# Side-chain choices for a nanobody against a Sulfolobaceae UPF0033 protein

This site poses a mixed chemical problem: its helices put greasy and aromatic side chains right beside arginines, lysines and glutamates. A binder has to cover the nonpolar surface without stranding those charges away from water or a partner. The target is a UPF0033 domain-containing protein from Sulfolobaceae, and the binder is a 124-residue nanobody.

Target sequence: MKVIKTNEVCPVVILKVMREWRTVSGEEELMVRTPWEAVTQELEKWCNETGNQYLGYTKENGEFVIRLKLRR

Starting nanobody: EVQLVESGGGVVQPGRSLRLSCAASGFKLIMYAMHWVRQAPGKGLEWIGNIILPWIIYYNPSLKSLVTISRDDSTNTLYLQMNSLRAEDTAIYYCAKEDSLNLDIGDLDYIDYWGKGTLVTVSS

Predicted complex (target, then binder):
Amino acid sequence: MKVIKTNEVCPVVILKVMREWRTVSGEEELMVRTPWEAVTQELEKWCNETGNQYLGYTKENGEFVIRLKLRR
Amino acid sequence: EVQLVESGGGVVQPGRSLRLSCAASGFKLIMYAMHWVRQAPGKGLEWIGNIILPWIIYYNPSLKSLVTISRDDSTNTLYLQMNSLRAEDTAIYYCAKEDSLNLDIGDLDYIDYWGKGTLVTVSS
């Protein structure tokens, strides 16, 4: 499972997730760690629009830990 | 192979509107950030804006009131709507595909593929 840990703003996080999506063959889980709650909402929207699966998030040590399932 | 084919250019009177199209093949637009860039005669490249997703669109602040970027994922086509055209908007207009991570919105160094361009001439 790949992990993106970033404090960057939502558009940059989306671009990083899209970059990982391009390398997926079949189905892979991706974890995103971010201090920004807004990223949880943006990634859910991204998954809905692209056909990827949003698995939700937990909060750990002041971070949002978001899990996605990427499909190609 | 990747192909980007711009169309919709031509001669147009000042004050009029024009919509440019960019037909993409060899990749899906939804997987990449896409850009519009222009080059006026004798000038350098000027970034117009990009679209990452239908709700994540960035514009050059100097052009924001004049342009709208959109795309149709079902036809894999990118659009540039230009309004209230002026003589200084005469340029070759390119669509461009970003393949690398872009941490600076508007940085053309991250563009890996350019279309052939379409000429827009604003003249009476």

All structures and binding outcomes here come from a model, and none has been measured. Numbering is sequential along each chain and follows no antibody scheme. Residues are the nanobody's unless marked as the target's. Each design is compared with the working design, meaning the best one so far.

## 1. I30T + D99E

Predicted affinity after I30T + D99E stands below that of the starting design. Beforehand, I30 in CDR1 rests against target W21 and T50, while D99 in CDR3 has a backbone hydrogen bond to target R22. The variant cannot be placed reliably on the target, and neither substitution can be singled out.

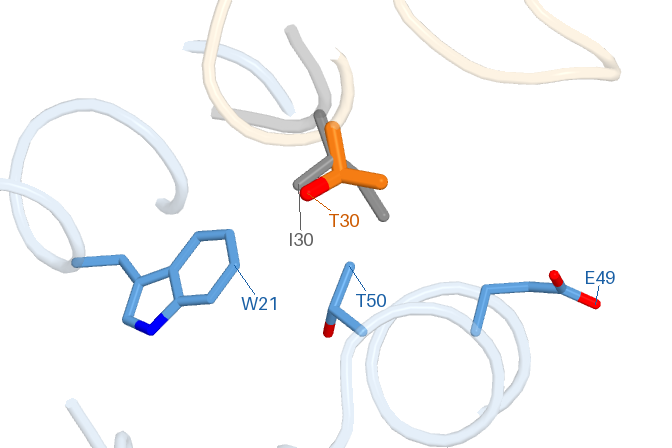
I30T beside target W21, E49 and T50, with the old side chain gray, the new one orange and target residues blue. The close-ups each come from a single predicted structure, whose polar contacts are dashed; only those that persist from model to model count as bonds in the text.

## 2. K28R

Built from the starting design, the K28R variant is predicted to be the stronger binder. K28 in CDR1 has no lasting contact, whereas arginine grazes target W21 and T50. Its flat guanidinium group may suit the tryptophan ring, though such light contact is a thin explanation. This becomes the working design.

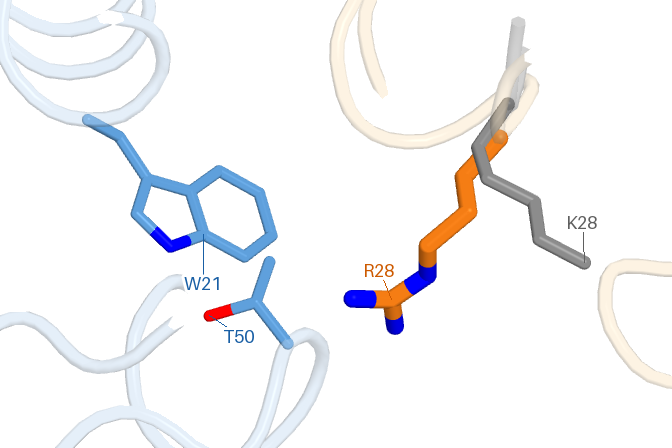
K28R with target W21 and T50.

## 3. D99I

In the model, D99I appears unfavorable to binding. Aspartate has the backbone hydrogen bond to target R22, and the isoleucine variant gives no trustworthy structure to compare. Losing a negative charge near an arginine could matter, as could a branched side chain reshaping CDR3.

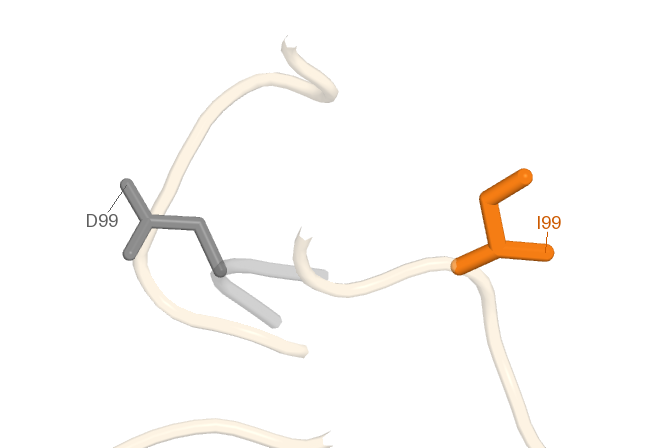
D99I laid onto the earlier design's pose, with no target residue near enough to draw.

## 4. M31Y

Should M31Y be adopted, the target is expected to be held far more weakly. M31 in CDR1 nestles against target W21, R22 and R72, with a backbone hydrogen bond to that same R22. A rigid ring may not fit where flexible methionine does, but the variant's binding geometry is too uncertain to tell.

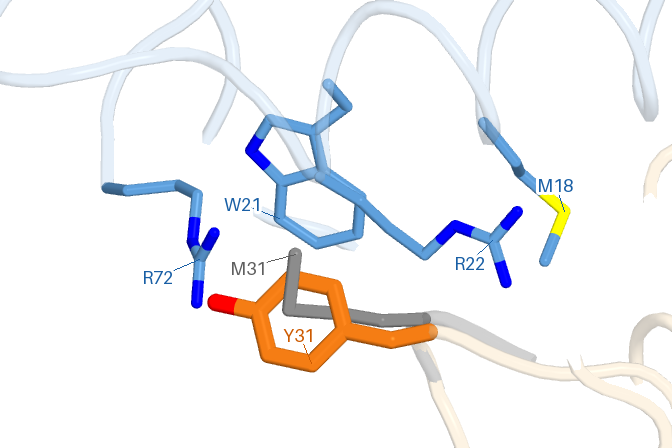
M31Y among target M18, W21, R22 and R72.

## 5. P54S + N102T

Here's what P54S + N102T does to this binder: it raises predicted affinity greatly. P54 in CDR2 only leans on target E49, while serine hydrogen-bonds to it through backbone and side chain. Proline has neither an amide hydrogen nor a hydroxyl to offer a carboxylate. In CDR3, N102 brushes target L15, and threonine brushes target R19 as well.

Elsewhere, framework R71 gains a salt bridge to target E49, S100 gains a backbone hydrogen bond to target R19, and L101 reaches target M18, while I56 leaves target P11. The polar network around the glutamate is a plausible cause, although the substitutions are not tested apart. Both are carried forward.

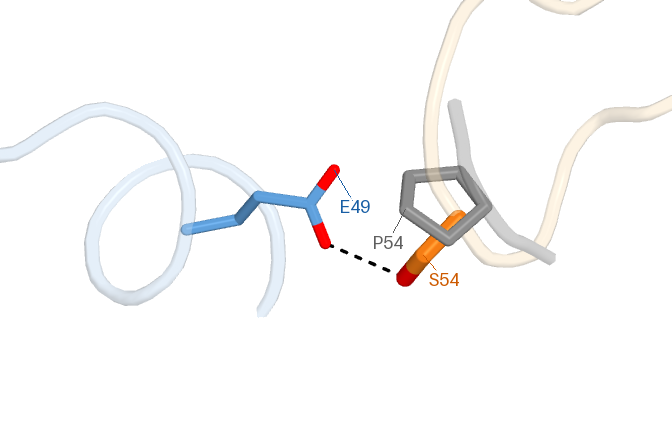
P54S next to target E49.

## 6. S54I + L103Y

With S54I + L103Y, the binder is expected to bind far less tightly. Isoleucine still touches target E49 but gives up the hydrogen bonds, and R28 loses its packing against target W21. Tyrosine at 103 in CDR3 covers target P11, V12 and L15, as leucine does. That points toward position 54 without clearing the tyrosine.

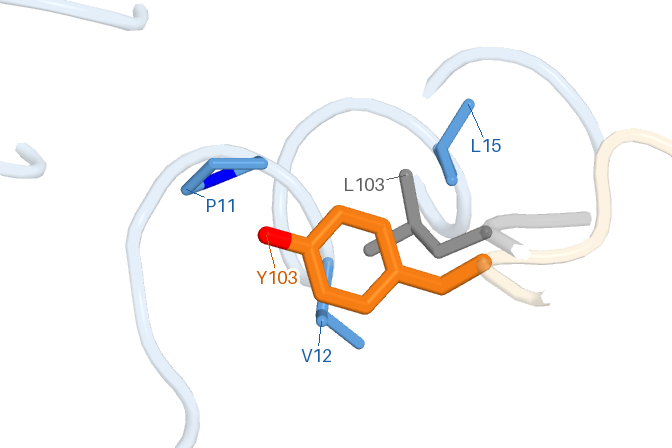
L103Y with target P11, V12 and L15.

## 7. D99Y

Computed affinity after D99Y falls below that of the working design. The backbone hydrogen bond to target R22 survives, but S100 loses its bond to target R19, which L101 now lies against. As with isoleucine, removing an acid near the target's arginines may be the cost.

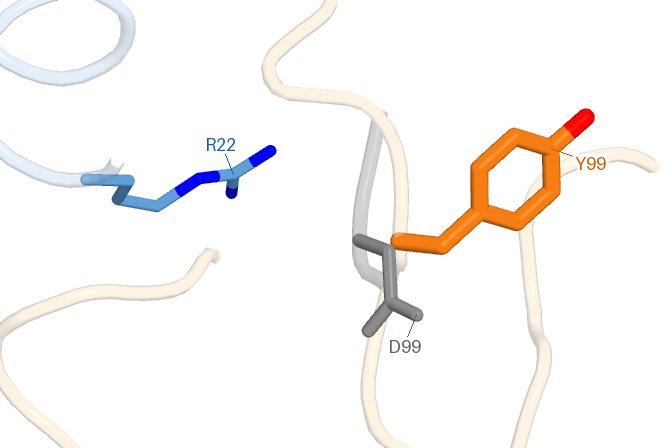
D99Y with target R22.

## 8. W55K

Made from the working design, the W55K variant is modelled as much the weaker binder. W55 in CDR2 hydrogen-bonds to target E42 and spreads across target E42, K45, W46 and E49. With lysine, no dependable complex emerges. A positive charge apparently cannot replace the broad indole surface, even with glutamates nearby.

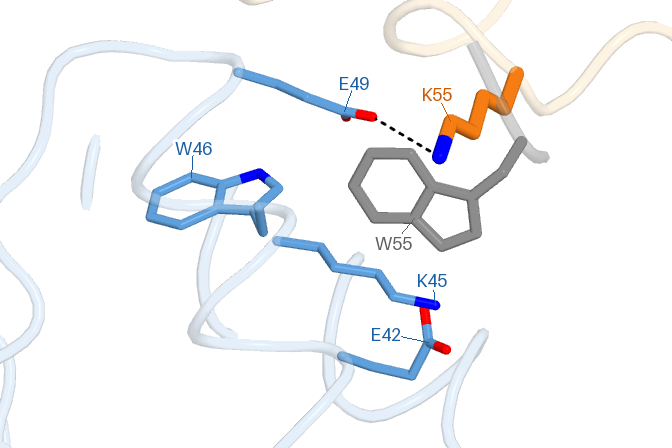
W55K with target E42, K45, W46 and E49.

## 9. L101V + L103K

Placed in the working design, L101V + L103K seems unfavorable to predicted binding. L101 contacts target L15, M18 and R22, whereas valine meets target L15, K16 and R19. The backbone hydrogen bonds from positions 100 and 101 to target R19 disappear. Lysine at 103 abandons target P11, V12 and L15, a nonpolar patch ill suited to a charge. Either substitution could be responsible.

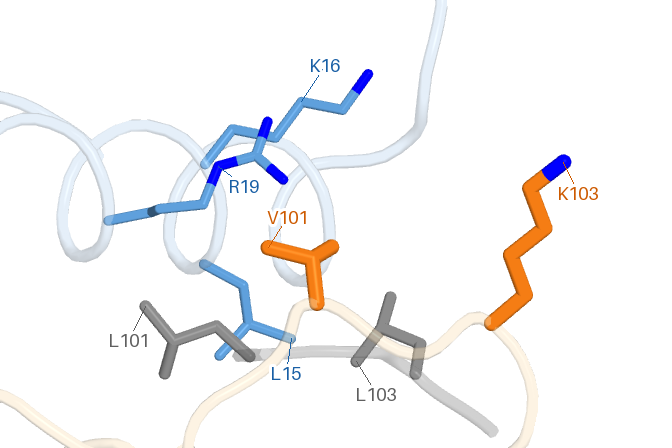
L101V + L103K near target L15, K16 and R19, with the old binder laid onto the new pose.

## 10. W55Y

Adopting W55Y would loosen the predicted hold on the target. Tyrosine stays against target K45 and E49 but loses target W46 and E42, including the hydrogen bond. L53 picks up target M18, evidently without making up the difference. Being aromatic seems insufficient here, so the indole's size and NH placement probably matter.

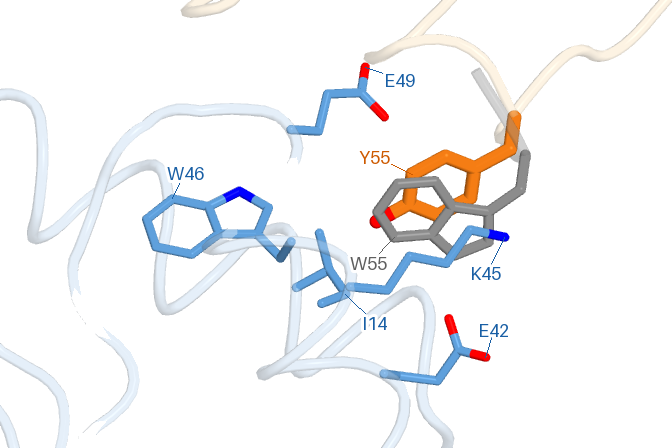
W55Y with target I14, E42, K45, W46 and E49.

## 11. S100R

Here's what S100R does: it leaves computed affinity about unchanged. Serine and arginine both make the backbone hydrogen bond to target R19, so the side chain seems to add little. The working design keeps serine.

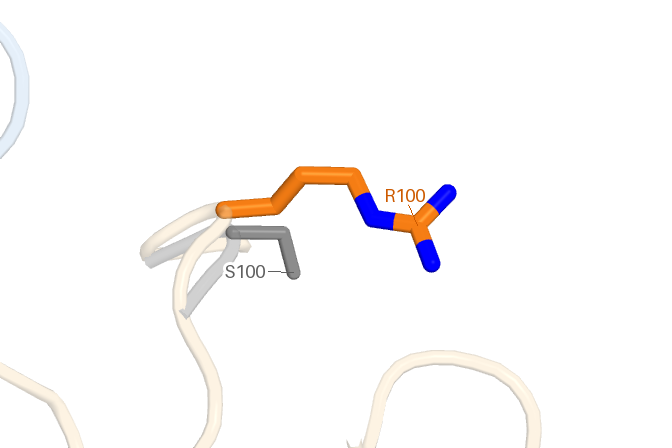
S100R, with no target residue close enough to show.

## 12. I30P

With I30P, the binder is expected to bind much less tightly. Isoleucine sits against target W21, E49 and T50, while proline only skims target M18, W21 and T50. R28 gains a hydrogen bond to the backbone of target T50, but poorer packing, and perhaps a constrained CDR1, likely outweighs it.

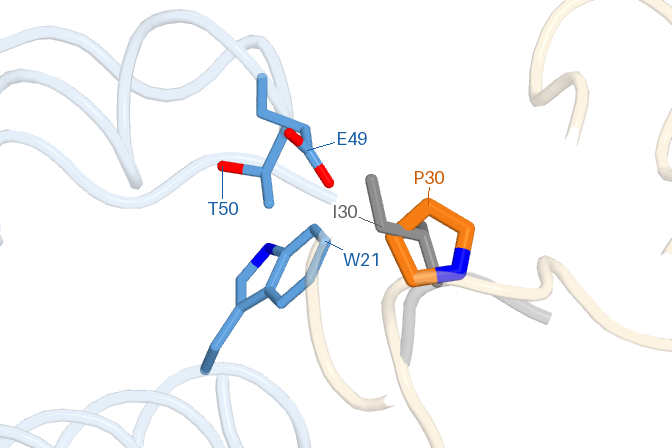
I30P beside target W21, E49 and T50.

## 13. S100W

Predicted affinity after S100W stands roughly level with that of the working design. The backbone hydrogen bond to target R19 persists and L101 gains contact with that arginine, while M31 loses its hydrogen bond to target R22. Tolerance of such bulk suggests that side chain 100 points away from the interface. Serine stays.

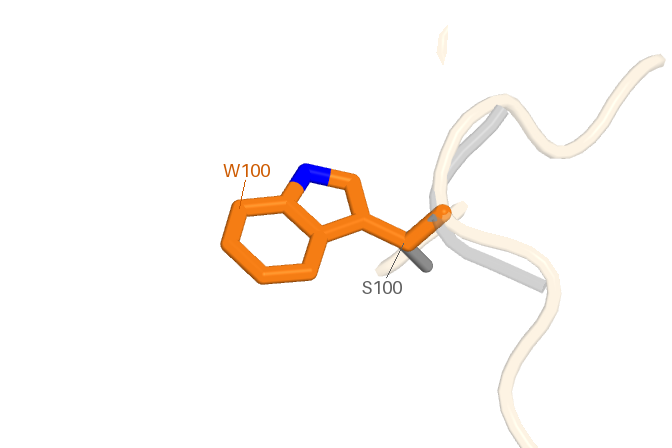
S100W, with no target residue within drawing range.

## 14. R28S + L103M

The R28S + L103M variant of the working design is, by prediction, the far weaker binder. R28 lies against target W21, while serine makes no steady contact. Methionine at 103 keeps target P11 and L15 but misses target V12, and L101 gains target R19. Both substituted positions lose packing, so the blame cannot be assigned.

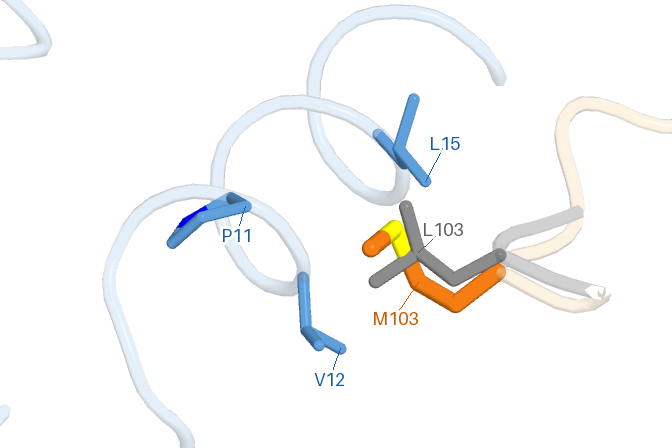
L103M with target P11, V12 and L15.

## 15. L53T

In the model, L53T appears strongly favorable to binding. Leucine in CDR2 contacts target W46 and E49, whereas the smaller threonine settles against target I14. I56 regains target P11, L101 reaches target K16, and D99 trades its backbone hydrogen bond to target R22 for a salt bridge. Meanwhile I52 loses target M18, and S100 loses its bond to target R19.

Such scattered changes suggest that trimming this side chain lets the nanobody seat itself differently. L53T joins the working design.

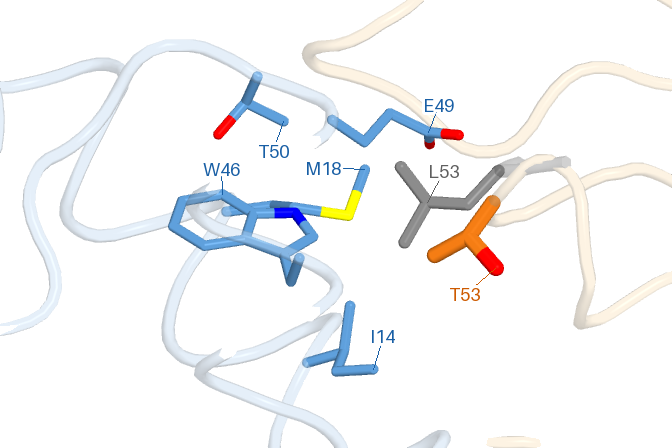
L53T among target I14, M18, W46, E49 and T50.

## 16. I52R

Should I52R be adopted, the predicted grip on the target will be far weaker. I52 in CDR2 presses against target L15, while arginine only grazes target L15 and M18. T53 also loses target I14, and L101 loses target K16. A long, charged side chain probably disrupts the fit over this nonpolar stretch.

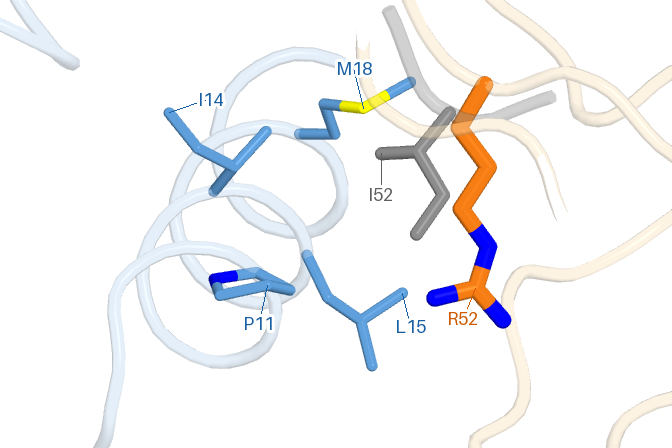
I52R with target P11, I14, L15 and M18.

## 17. M31L

As for M31L, it lowers predicted affinity sharply. Leucine keeps target W21 and R22, including the backbone hydrogen bond, but misses target R72. Neighboring I30 also comes off target E49 and T50. Taken with M31Y, this suggests a need for methionine's long, unbranched shape.

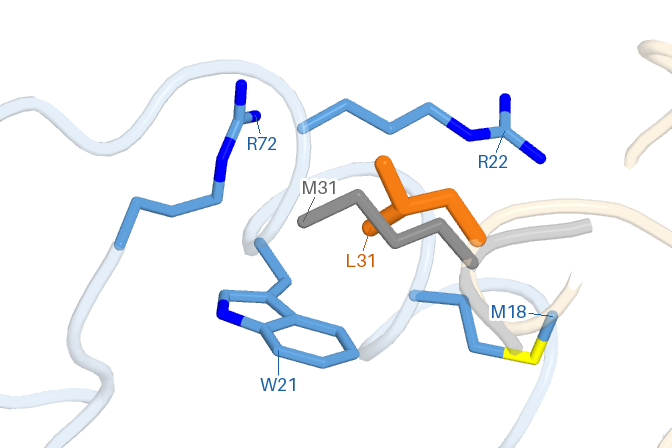
M31L among target M18, W21, R22 and R72.

## What this target wants from a binder

The best design carries K28R + L53T + P54S + N102T. It is predicted to bind far better than the start, and its interface is modelled with confidence.

Final sequence: EVQLVESGGGVVQPGRSLRLSCAASGFRLIMYAMHWVRQAPGKGLEWIGNIITSWIIYYNPSLKSLVTISRDDSTNTLYLQMNSLRAEDTAIYYCAKEDSLTLDIGDLDYIDYWGKGTLVTVSS

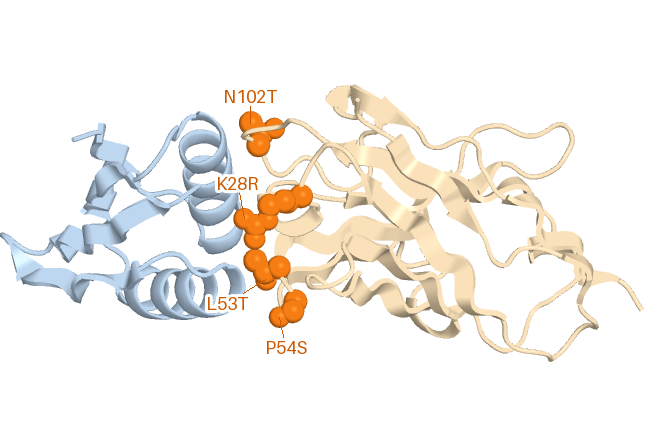
The whole final complex, with the target pale blue, the binder pale orange and side chains that differ from the start as orange spheres.

In CDR1, the predictions favor surrounding target W21 with arginine at 28, isoleucine at 30 and flexible methionine at 31. They disfavor proline at 30 and either leucine or tyrosine at 31.

In CDR2, they favor nonpolar I52 on target L15, compact threonine at 53 on target I14, and tryptophan at 55 across target E42, K45, W46 and E49. Basic residues at 52 or 55 fare badly, and tyrosine at 55 falls short. Target E49 appears best served by polar partners, namely S54 and framework R71, although position 54 is only changed in paired substitutions.

In CDR3, they favor aspartate at 99, which pairs with target R19 and R22, over isoleucine or tyrosine. Leucines look preferable at 101, against target K16 and R19, and at 103, against target P11 and V12, again on paired evidence. Position 100 accepts arginine or tryptophan with no clear predicted gain or loss.